Student: The target is a glycosyltransferase subfamily 4-like N-terminal domain-containing protein from Cyanophyceae.

Target sequence: MLAKRRGHVALISVHADPATLATNGIASVQSAYVKKLGEGLAKVGWQVDMFTRYTDPEQLAEVDHLDGCRTIRLMAGEAAPLSADETYQALPDFVKAFIQYQSKSGILYPLIHTNSWLSGWVGLELKQRQLIKLIHTHHALGSDRYHDATTVPMLASAQINTEKACQEAADQVIALHPEGESSYHGAIASDGAATVDELDVIYRSLLHQLHCEFFAVQSVS

Starting minibinder: GLTLKEIVEQVKKYAKEYGLSPSVERAVLKYARRVLKRVGTVDDDQLQFIIAEVVHLDDLFEGRSQ

The predicted pose of the binder on its target:
Amino acid sequence: MLAKRRGHVALISVHADPATLATNGIASVQSAYVKKLGEGLAKVGWQVDMFTRYTDPEQLAEVDHLDGCRTIRLMAGEAAPLSADETYQALPDFVKAFIQYQSKSGILYPLIHTNSWLSGWVGLELKQRQLIKLIHTHHALGSDRYHDATTVPMLASAQINTEKACQEAADQVIALHPEGESSYHGAIASDGAATVDELDVIYRSLLHQLHCEFFAVQSVS
Amino acid sequence: GLTLKEIVEQVKKYAKEYGLSPSVERAVLKYARRVLKRVGTVDDDQLQFIIAEVVHLDDLFEGRSQ
């Protein structure tokens, strides 16, 4: 049985800002994917907050995309572009800022959906501390490629360990596959990636599981 | 941090003060026990956050607004 209301979901995309304008030349494939997904989920009734880090001190804290879909920027590390290693070092600050945002806003996120391994690290920390279901999306051609082409052994180990932990601890894992035989970006494909409609069902099912876990009593026959 | 006995007593007080249903009270205790086992300690701020999370989850299924 599904929840009567959809509620809030946090889409976490630490290093790939969904509010990046397409006119900035080469937009991140993950940025475009997360924005399109968030807008689609909002259209079916979710309140979607897409969390990313500041990369410029002049950026707005919040960017509205459409009704029920916005990007929220959190201070984690210097408000500047960061390397993957520097972003990794800032993840504890991102977790702290997210928790502070919940306290300040009064908004609770029983569903946390992370995109790529850096965001997965944040999601794993939140799952240990809060009453949530974690959905993790692995981006096969995006920022999740470090384990195959490592020039930073510590960062490669962190990625491998985080990906393993997500496989083991996330309540749902989604793999974005390249389309056909070539490298592809941003598409939700039915042959291995969840669509908006599939995610809607998954999210509502996970809310139901969370509710049953804590509210179920012994069966009434 | 609070002992399990203190957690139970504090949750009973909140249930009476705020009109929490028996199902919400049981869910709060179930989750608080899990946090205590996992983390080893639960303080009053954490307990209040746990209550807020459980109440919010119940509201989603009952159709109540926050």
């Amino acid at each position: 049985m599904l929840a009567k209301r959809r509620g809030h979901v946090a889409l976490i995309s630490v290093h790939a800002d969904p509010a990046t304008l397409a006119t900035n030349g080469i937009a991140s494939v993950q940025s475009a994917y997360v924005k399109k997904l968030g807008e689609g989920l909002a259209k079916v009734g979710w309140q979607v907050d897409m969390f990313t880090r500041y990369t410029d001190p002049e950026q707005l804290a919040e960017v509205d995309h459409l009704d029920g879909c916005r990007t929220i920027r959190l201070m984690a590390g210097e408000a500047a572009p960061l390397s993957a290693d520097e972003t990794y070092q800032a993840l504890p600050d991102f977790v702290k800022a997210f928790i502070q945002y919940q306290s300040k806003s009064g908004i609770l996120y029983p569903l946390i959906h992370t995109n790529s391994w850096l965001s997965g690290w944040v999601g794993l920390e939140l799952k240990q501390r809060q009453l949530i279901k974690l959905i993790h999306t692995h981006h096969a051609l995006g920022s999740d490629r470090y384990h195959d082409a490592t020039t930073v052994p510590m960062l490669a180990s962190a990625q491998i360990n985080t990906e393993k932990a997500c496989q083991e601890a996330a309540d749902q894992v989604i793999a974005l596959h390249p389309e056909g035989e070539s490298s592809y970006h941003g598409a939700i494909a039915s042959d291995g990636a969840a669509t908006v409609d599939e995610l809607d069902v998954i999210y509502r099912s996970l809310l139901h599981q969370l509710h049953c876990e804590f509210f179920a009593v012994q069966s009434v026959s | 941090g609070l002992t399990l006995k203190e957690i139970v007593e504090q949750v009973k007080k909140y249930a009476k003060e705020y009109g929490l249903s028996p199902s919400v009270e049981r869910a709060v205790l179930k989750y608080a026990r899990r946090v205590l086992k996992r983390v080893g300690t639960v303080d009053d701020d954490q307990l209040q956050f746990i209550i807020a999370e459980v109440v919010h989850l119940d509201d989603l299924f009952e159709g109540r607004s926050q």

Tutor: Every structure and binding effect here is computed, not measured.

Student: Suppose the binder carries R38→Y and L60→K. Does it become a poorer binder?

Tutor: Yes, a far poorer one, by prediction. In the starting design, R38 in helix 2 hydrogen-bonds to the target's Q128 backbone, while L60 in helix 3 rests against target R5 and L207. The candidate has no reliable docked position. Lysine beside R5 may be repelled, but either substitution could be responsible.

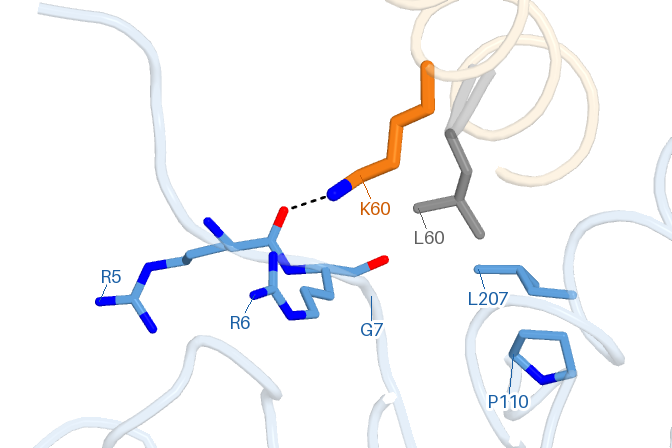
L60→K near target R5, P110 and L207, with the old side chain gray, the new orange and target residues blue. In every panel, a dashed line is a polar contact in that particular model; the text follows the consensus of the predictions, so the two can differ.

Student: Would swapping the current lead for an A52→S, L57→I candidate improve our hit?

Tutor: No, a large predicted setback. Position 52 only grazes target L108 either way. Isoleucine at 57 keeps target L210 and H211 but trades F215 for P110. Its branching near the backbone may fit this helix poorly, though the pair leaves the cause uncertain.

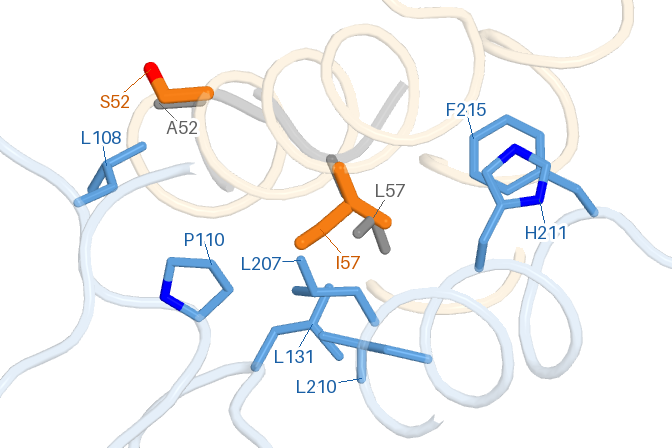
L57→I and A52→S with target L108, P110, L210, H211 and F215.

Student: What happens to binding with E53→W and G63→D?

Tutor: Predicted binding gets much weaker. E53 in helix 3 lies against target Q130 and L131 and hydrogen-bonds to the L131 backbone. Tryptophan gives that up for target L108, P110 and L210. In the binder's tail, aspartate loses glycine's faint touch on target K4. Losing the backbone bond is one plausible cause.

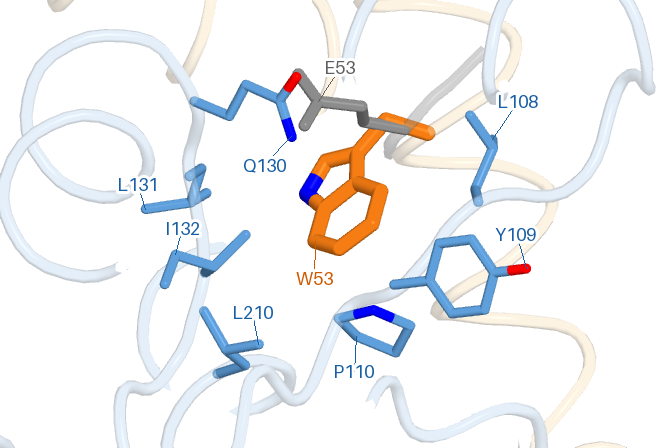
E53→W among target L108, P110, Q130, L131 and L210.

Student: Would an S23→W, L60→W candidate bind less well than the current lead?

Tutor: Yes, far less well in the model. W23 in helix 2 only brushes target F214 and F215. W60 still meets target R5 and L207 but loses the backbone hydrogen bonds to K4 and R5. The added bulk may disturb the fit.

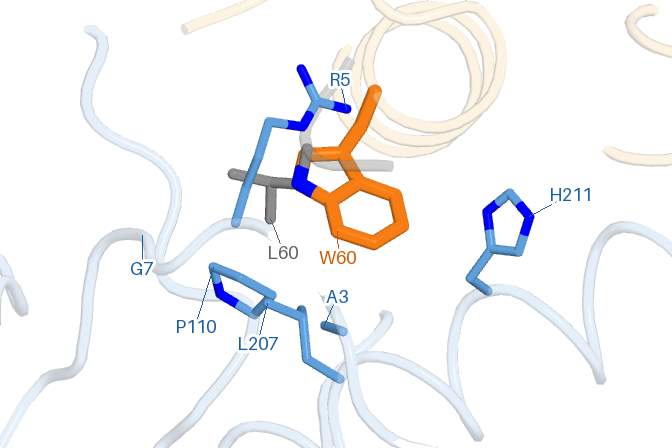
L60→W beside target R5, L207 and H211.

Student: Are R34→K and F61→M likely to make the binder stickier?

Tutor: Yes, likely stickier by prediction, so both carry forward into the current lead. K34 in helix 2 keeps arginine's salt bridge to target E213. M61 in helix 3 leaves target L2 but retains A3, L207, H208 and H211, and binder D58 gains a hydrogen bond to H211. Flexible methionine may settle more easily, but neither substitution can take the credit alone.

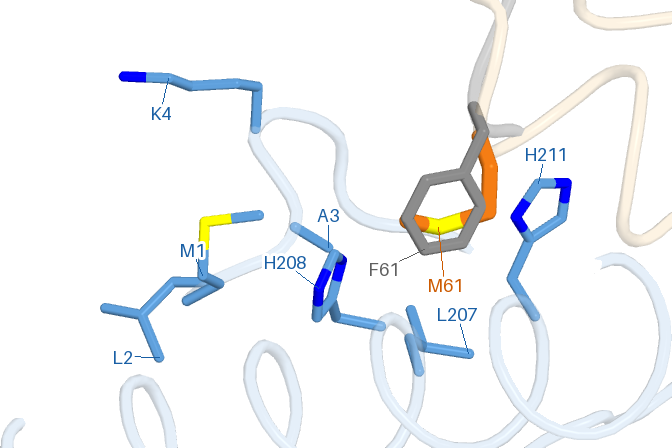
F61→M with target L2, A3, L207, H208 and H211.

Student: What is your best estimate: do A52→W and E53→I strengthen, weaken or preserve binding?

Tutor: They weaken it greatly, by this estimate, and no dependable binding arrangement emerges. Isoleucine cannot reproduce glutamate's side-chain hydrogen bonding, and tryptophan may crowd target L108, which alanine only grazed.

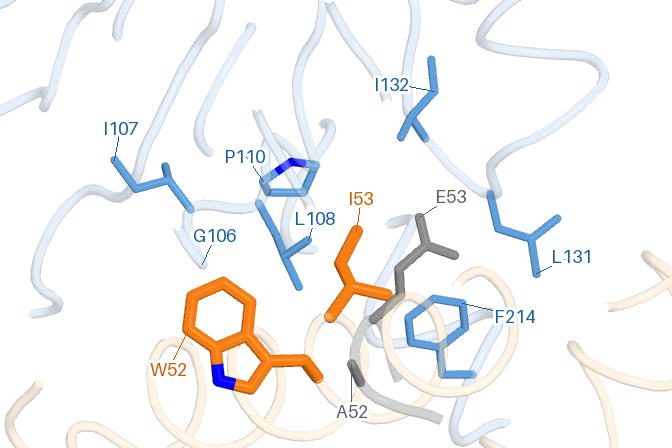
E53→I and A52→W near target L108, P110 and L131.

Student: Suppose F49→N and E53→V are present. Is this a poorer binder?

Tutor: Yes, much poorer, as modelled. In helix 3, N49 keeps target Q130 but loses L108. V53 touches target L131 without the backbone hydrogen bond. Every replacement of E53 so far accompanies a large drop, suggesting that it matters, although it never changes alone.

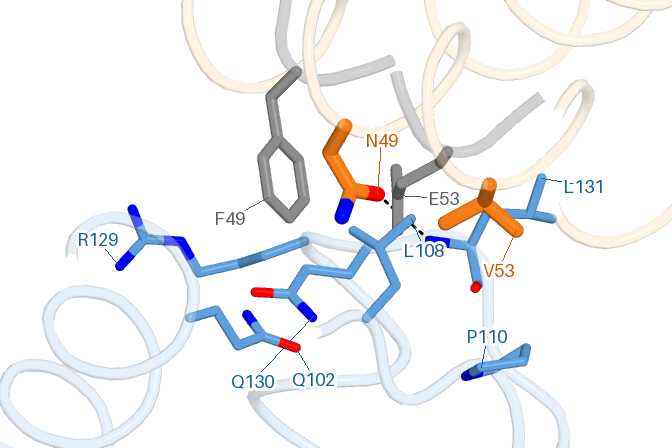
E53→V and F49→N with target L108, Q130 and L131.

Student: Would swapping the current lead for Y31→Q improve our hit?

Tutor: Yes, a predicted improvement, and Q31 joins the current lead. Tyrosine in helix 2 hydrogen-bonds to the backbone of target R129, Q130 and L131. Glutamine keeps just the Q130 bond and still lies against L131 and F214. Binder V35 now reaches target R129, and F49 reaches target Q102, so a smaller side chain may let the helices seat better.

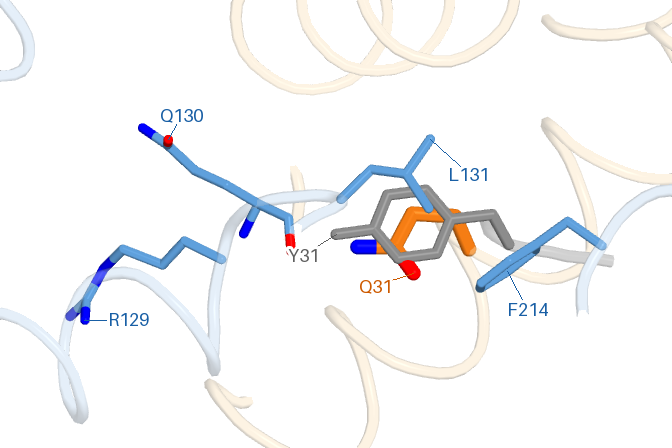
Y31→Q beside target R129, Q130, L131 and F214.

Student: What happens if we go with S23→A?

Tutor: Predicted binding is roughly unchanged, so the current lead stays. Both small side chains touch target F215, suggesting that the hydroxyl is dispensable. Binder K34's salt bridge also disappears, without evident cost.

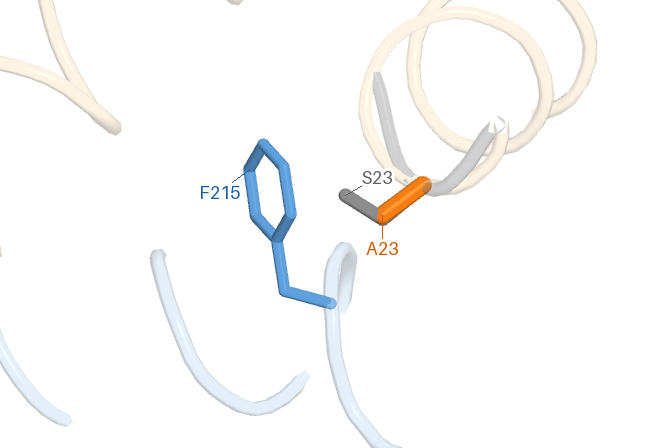
S23→A next to target F215.

Student: Would the R38→L candidate bind less well than the current lead?

Tutor: No, it is expected to bind about as well, and R38 stays. Leucine keeps the contact with target Q128 but loses arginine's hydrogen bond to the K127 backbone, which therefore seems optional.

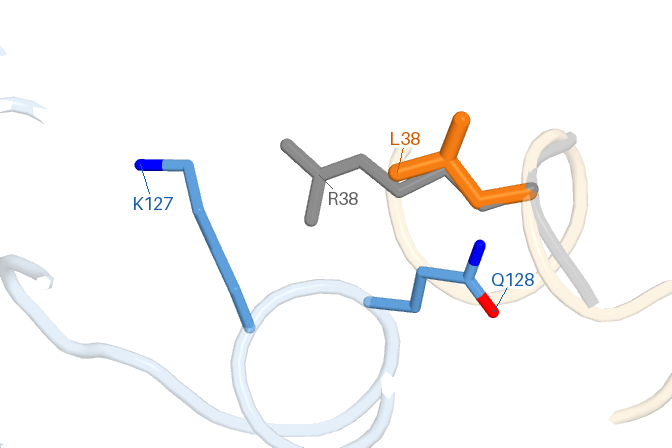
R38→L with target K127 and Q128.

Student: Is Q31→L likely to make the binder stickier?

Tutor: No, likely unchanged in the model, so Q31 remains. Leucine loses the hydrogen bond to target Q130 but still nestles against L131 and F214. Since glutamine and leucine do similarly well, moderate size probably matters more here than polarity.

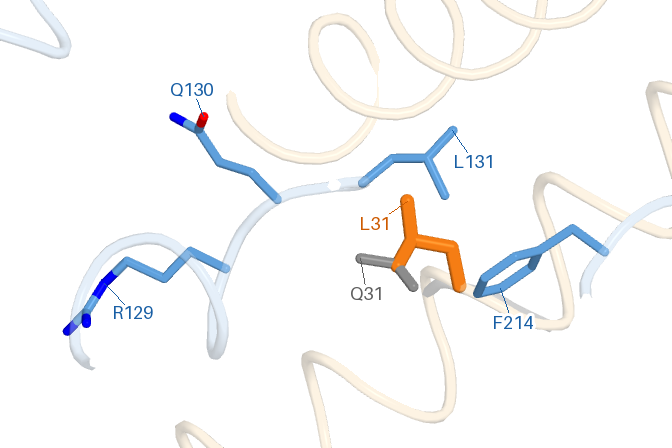
Q31→L near target Q130, L131 and F214.

Student: Does K30→D strengthen, weaken or preserve binding, by your estimate?

Tutor: It weakens predicted binding sharply. From helix 2, lysine lies along target F214 and hydrogen-bonds to the E213 backbone. Aspartate makes no lasting contact, and binder Q31, K34 and R38 lose their polar links too. It is probably too short, and its negative charge may repel E213.

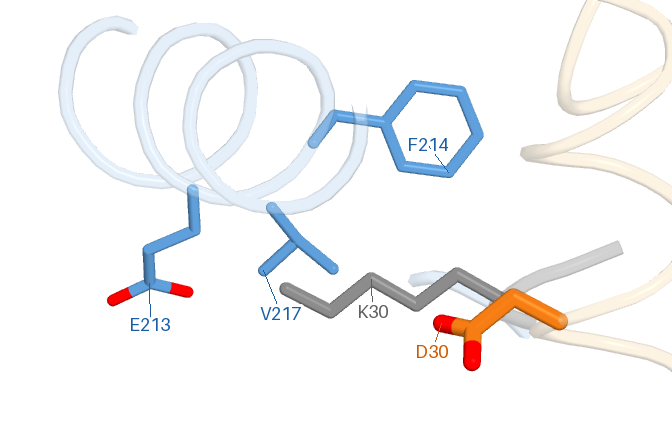
K30→D facing target E213, F214 and V217.

Student: Suppose we have A27→I. Does that make a poorer binder?

Tutor: Yes, a far poorer one, computationally. Alanine in helix 2 tucks against target F214 and F215. Isoleucine keeps only F214, while binder V24 and K30 lose their contacts. The larger side chain seems to prop the helix away from these rings.

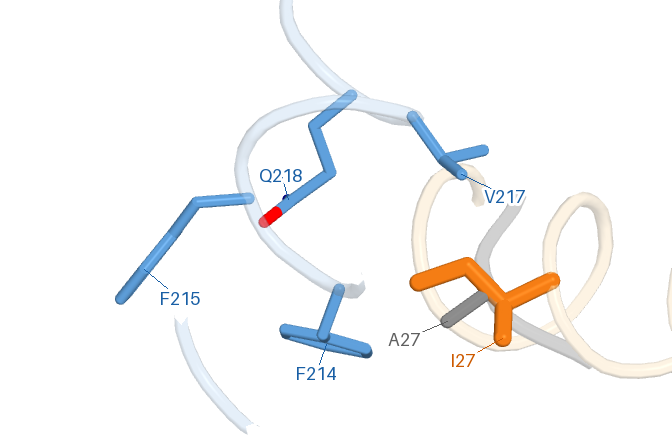
A27→I against target F214 and F215.

Student: Would swapping the current lead for V54→F improve our hit?

Tutor: No, a predicted setback. Phenylalanine in helix 3 adds target F214 to valine's contacts with L131 and F215. However, binder Q31 and L57 lose target L131, and D58 loses F215. The ring apparently gains its contact by displacing its neighbours.

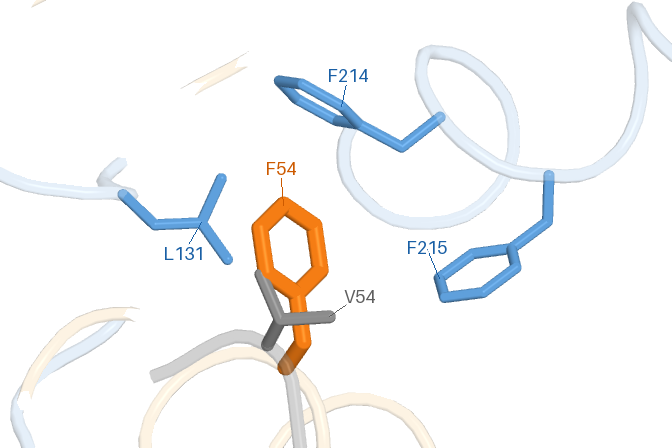
V54→F among target L131, F214 and F215.

Student: What happens to binding with S23→N?

Tutor: Little changes in the prediction, and S23 stays. Asparagine only skims target F215, where serine rests against it, so that contact probably contributes little.

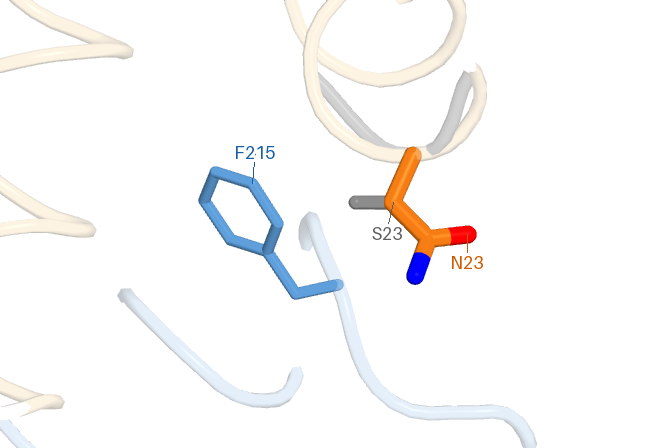
S23→N beside target F215.

Student: Would the F49→L candidate bind less well than the current lead?

Tutor: No, about as well, as computed, and F49 is kept. Leucine holds target Q130 but lets go of Q102 and L108. Binder E53 picks up L108, which may compensate. The aromatic ring appears unnecessary.

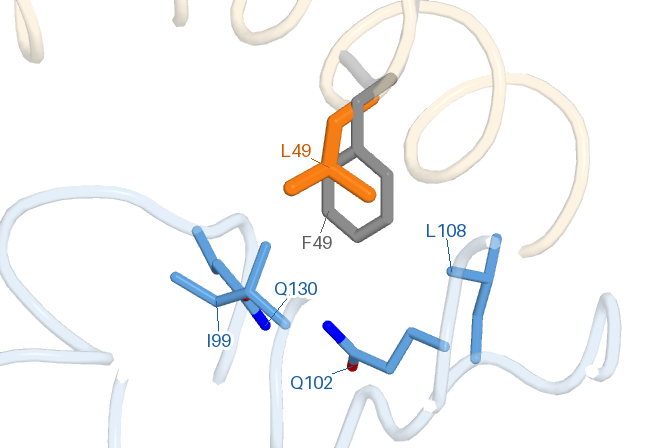
F49→L with target Q102, L108 and Q130.

Student: Is K34→Y likely to make the binder stickier?

Tutor: No, predicted binding is about the same, so K34 stays. Tyrosine exchanges the salt bridge to target E213 for contact with Q128 and a hydrogen bond to the K127 backbone, which binder R38 relinquishes. The salt bridge looks replaceable.

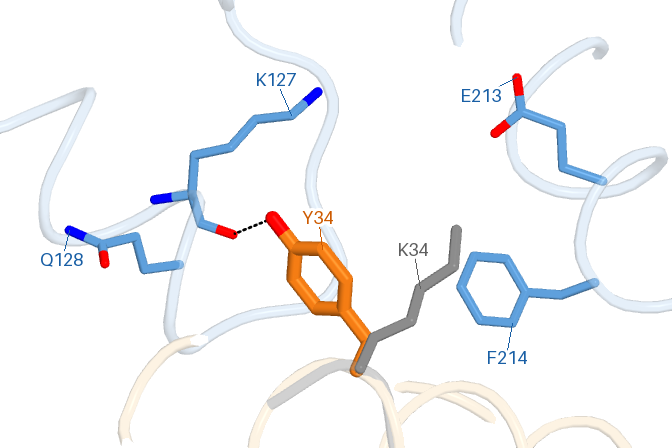
K34→Y near target K127, Q128, E213 and F214.

Student: Which design is best overall?

Tutor: The one carrying Y31→Q, R34→K and F61→M, which has a confidently modelled interface and is predicted to bind better than the start.

Its sequence: GLTLKEIVEQVKKYAKEYGLSPSVERAVLKQARKVLKRVGTVDDDQLQFIIAEVVHLDDLMEGRSQ

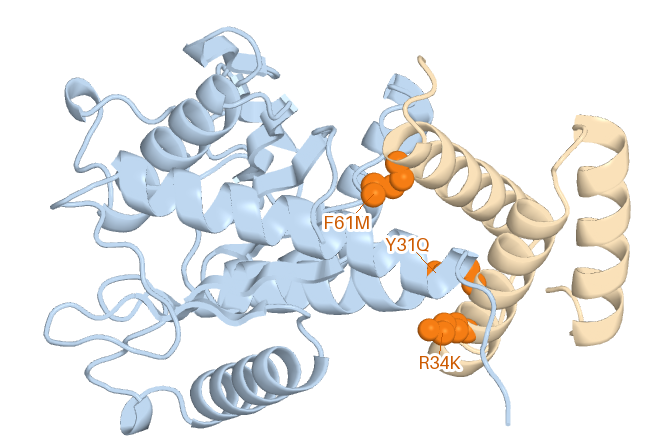
The whole final complex, with the target pale blue, the binder pale orange and side chains that differ from the start as orange spheres.

Student: What does this target want from a binder?

Tutor: The predictions favor helices 2 and 3 fitting closely around the target's L131, F214 and F215. On the binder, that means small alanine at 27, compact valine at 54, and glutamine or leucine rather than tyrosine at 31. At 30 they favor lysine, long and positive enough to lie along target F214 and reach the E213 backbone.

With less certainty, because these positions change only in pairs, they favor glutamate at 53 for the target's L131 backbone, and leucines at 57 and 60 with methionine at 61 along the target helix bearing L207 and H211. Binder positions 23, 34, 38 and 49 tolerate the single substitutions tried.

The clearest things to avoid are extra bulk at 27 or 54 and a short acidic side chain at 30. An added contact is not predicted to help when it comes at the expense of the surrounding fit.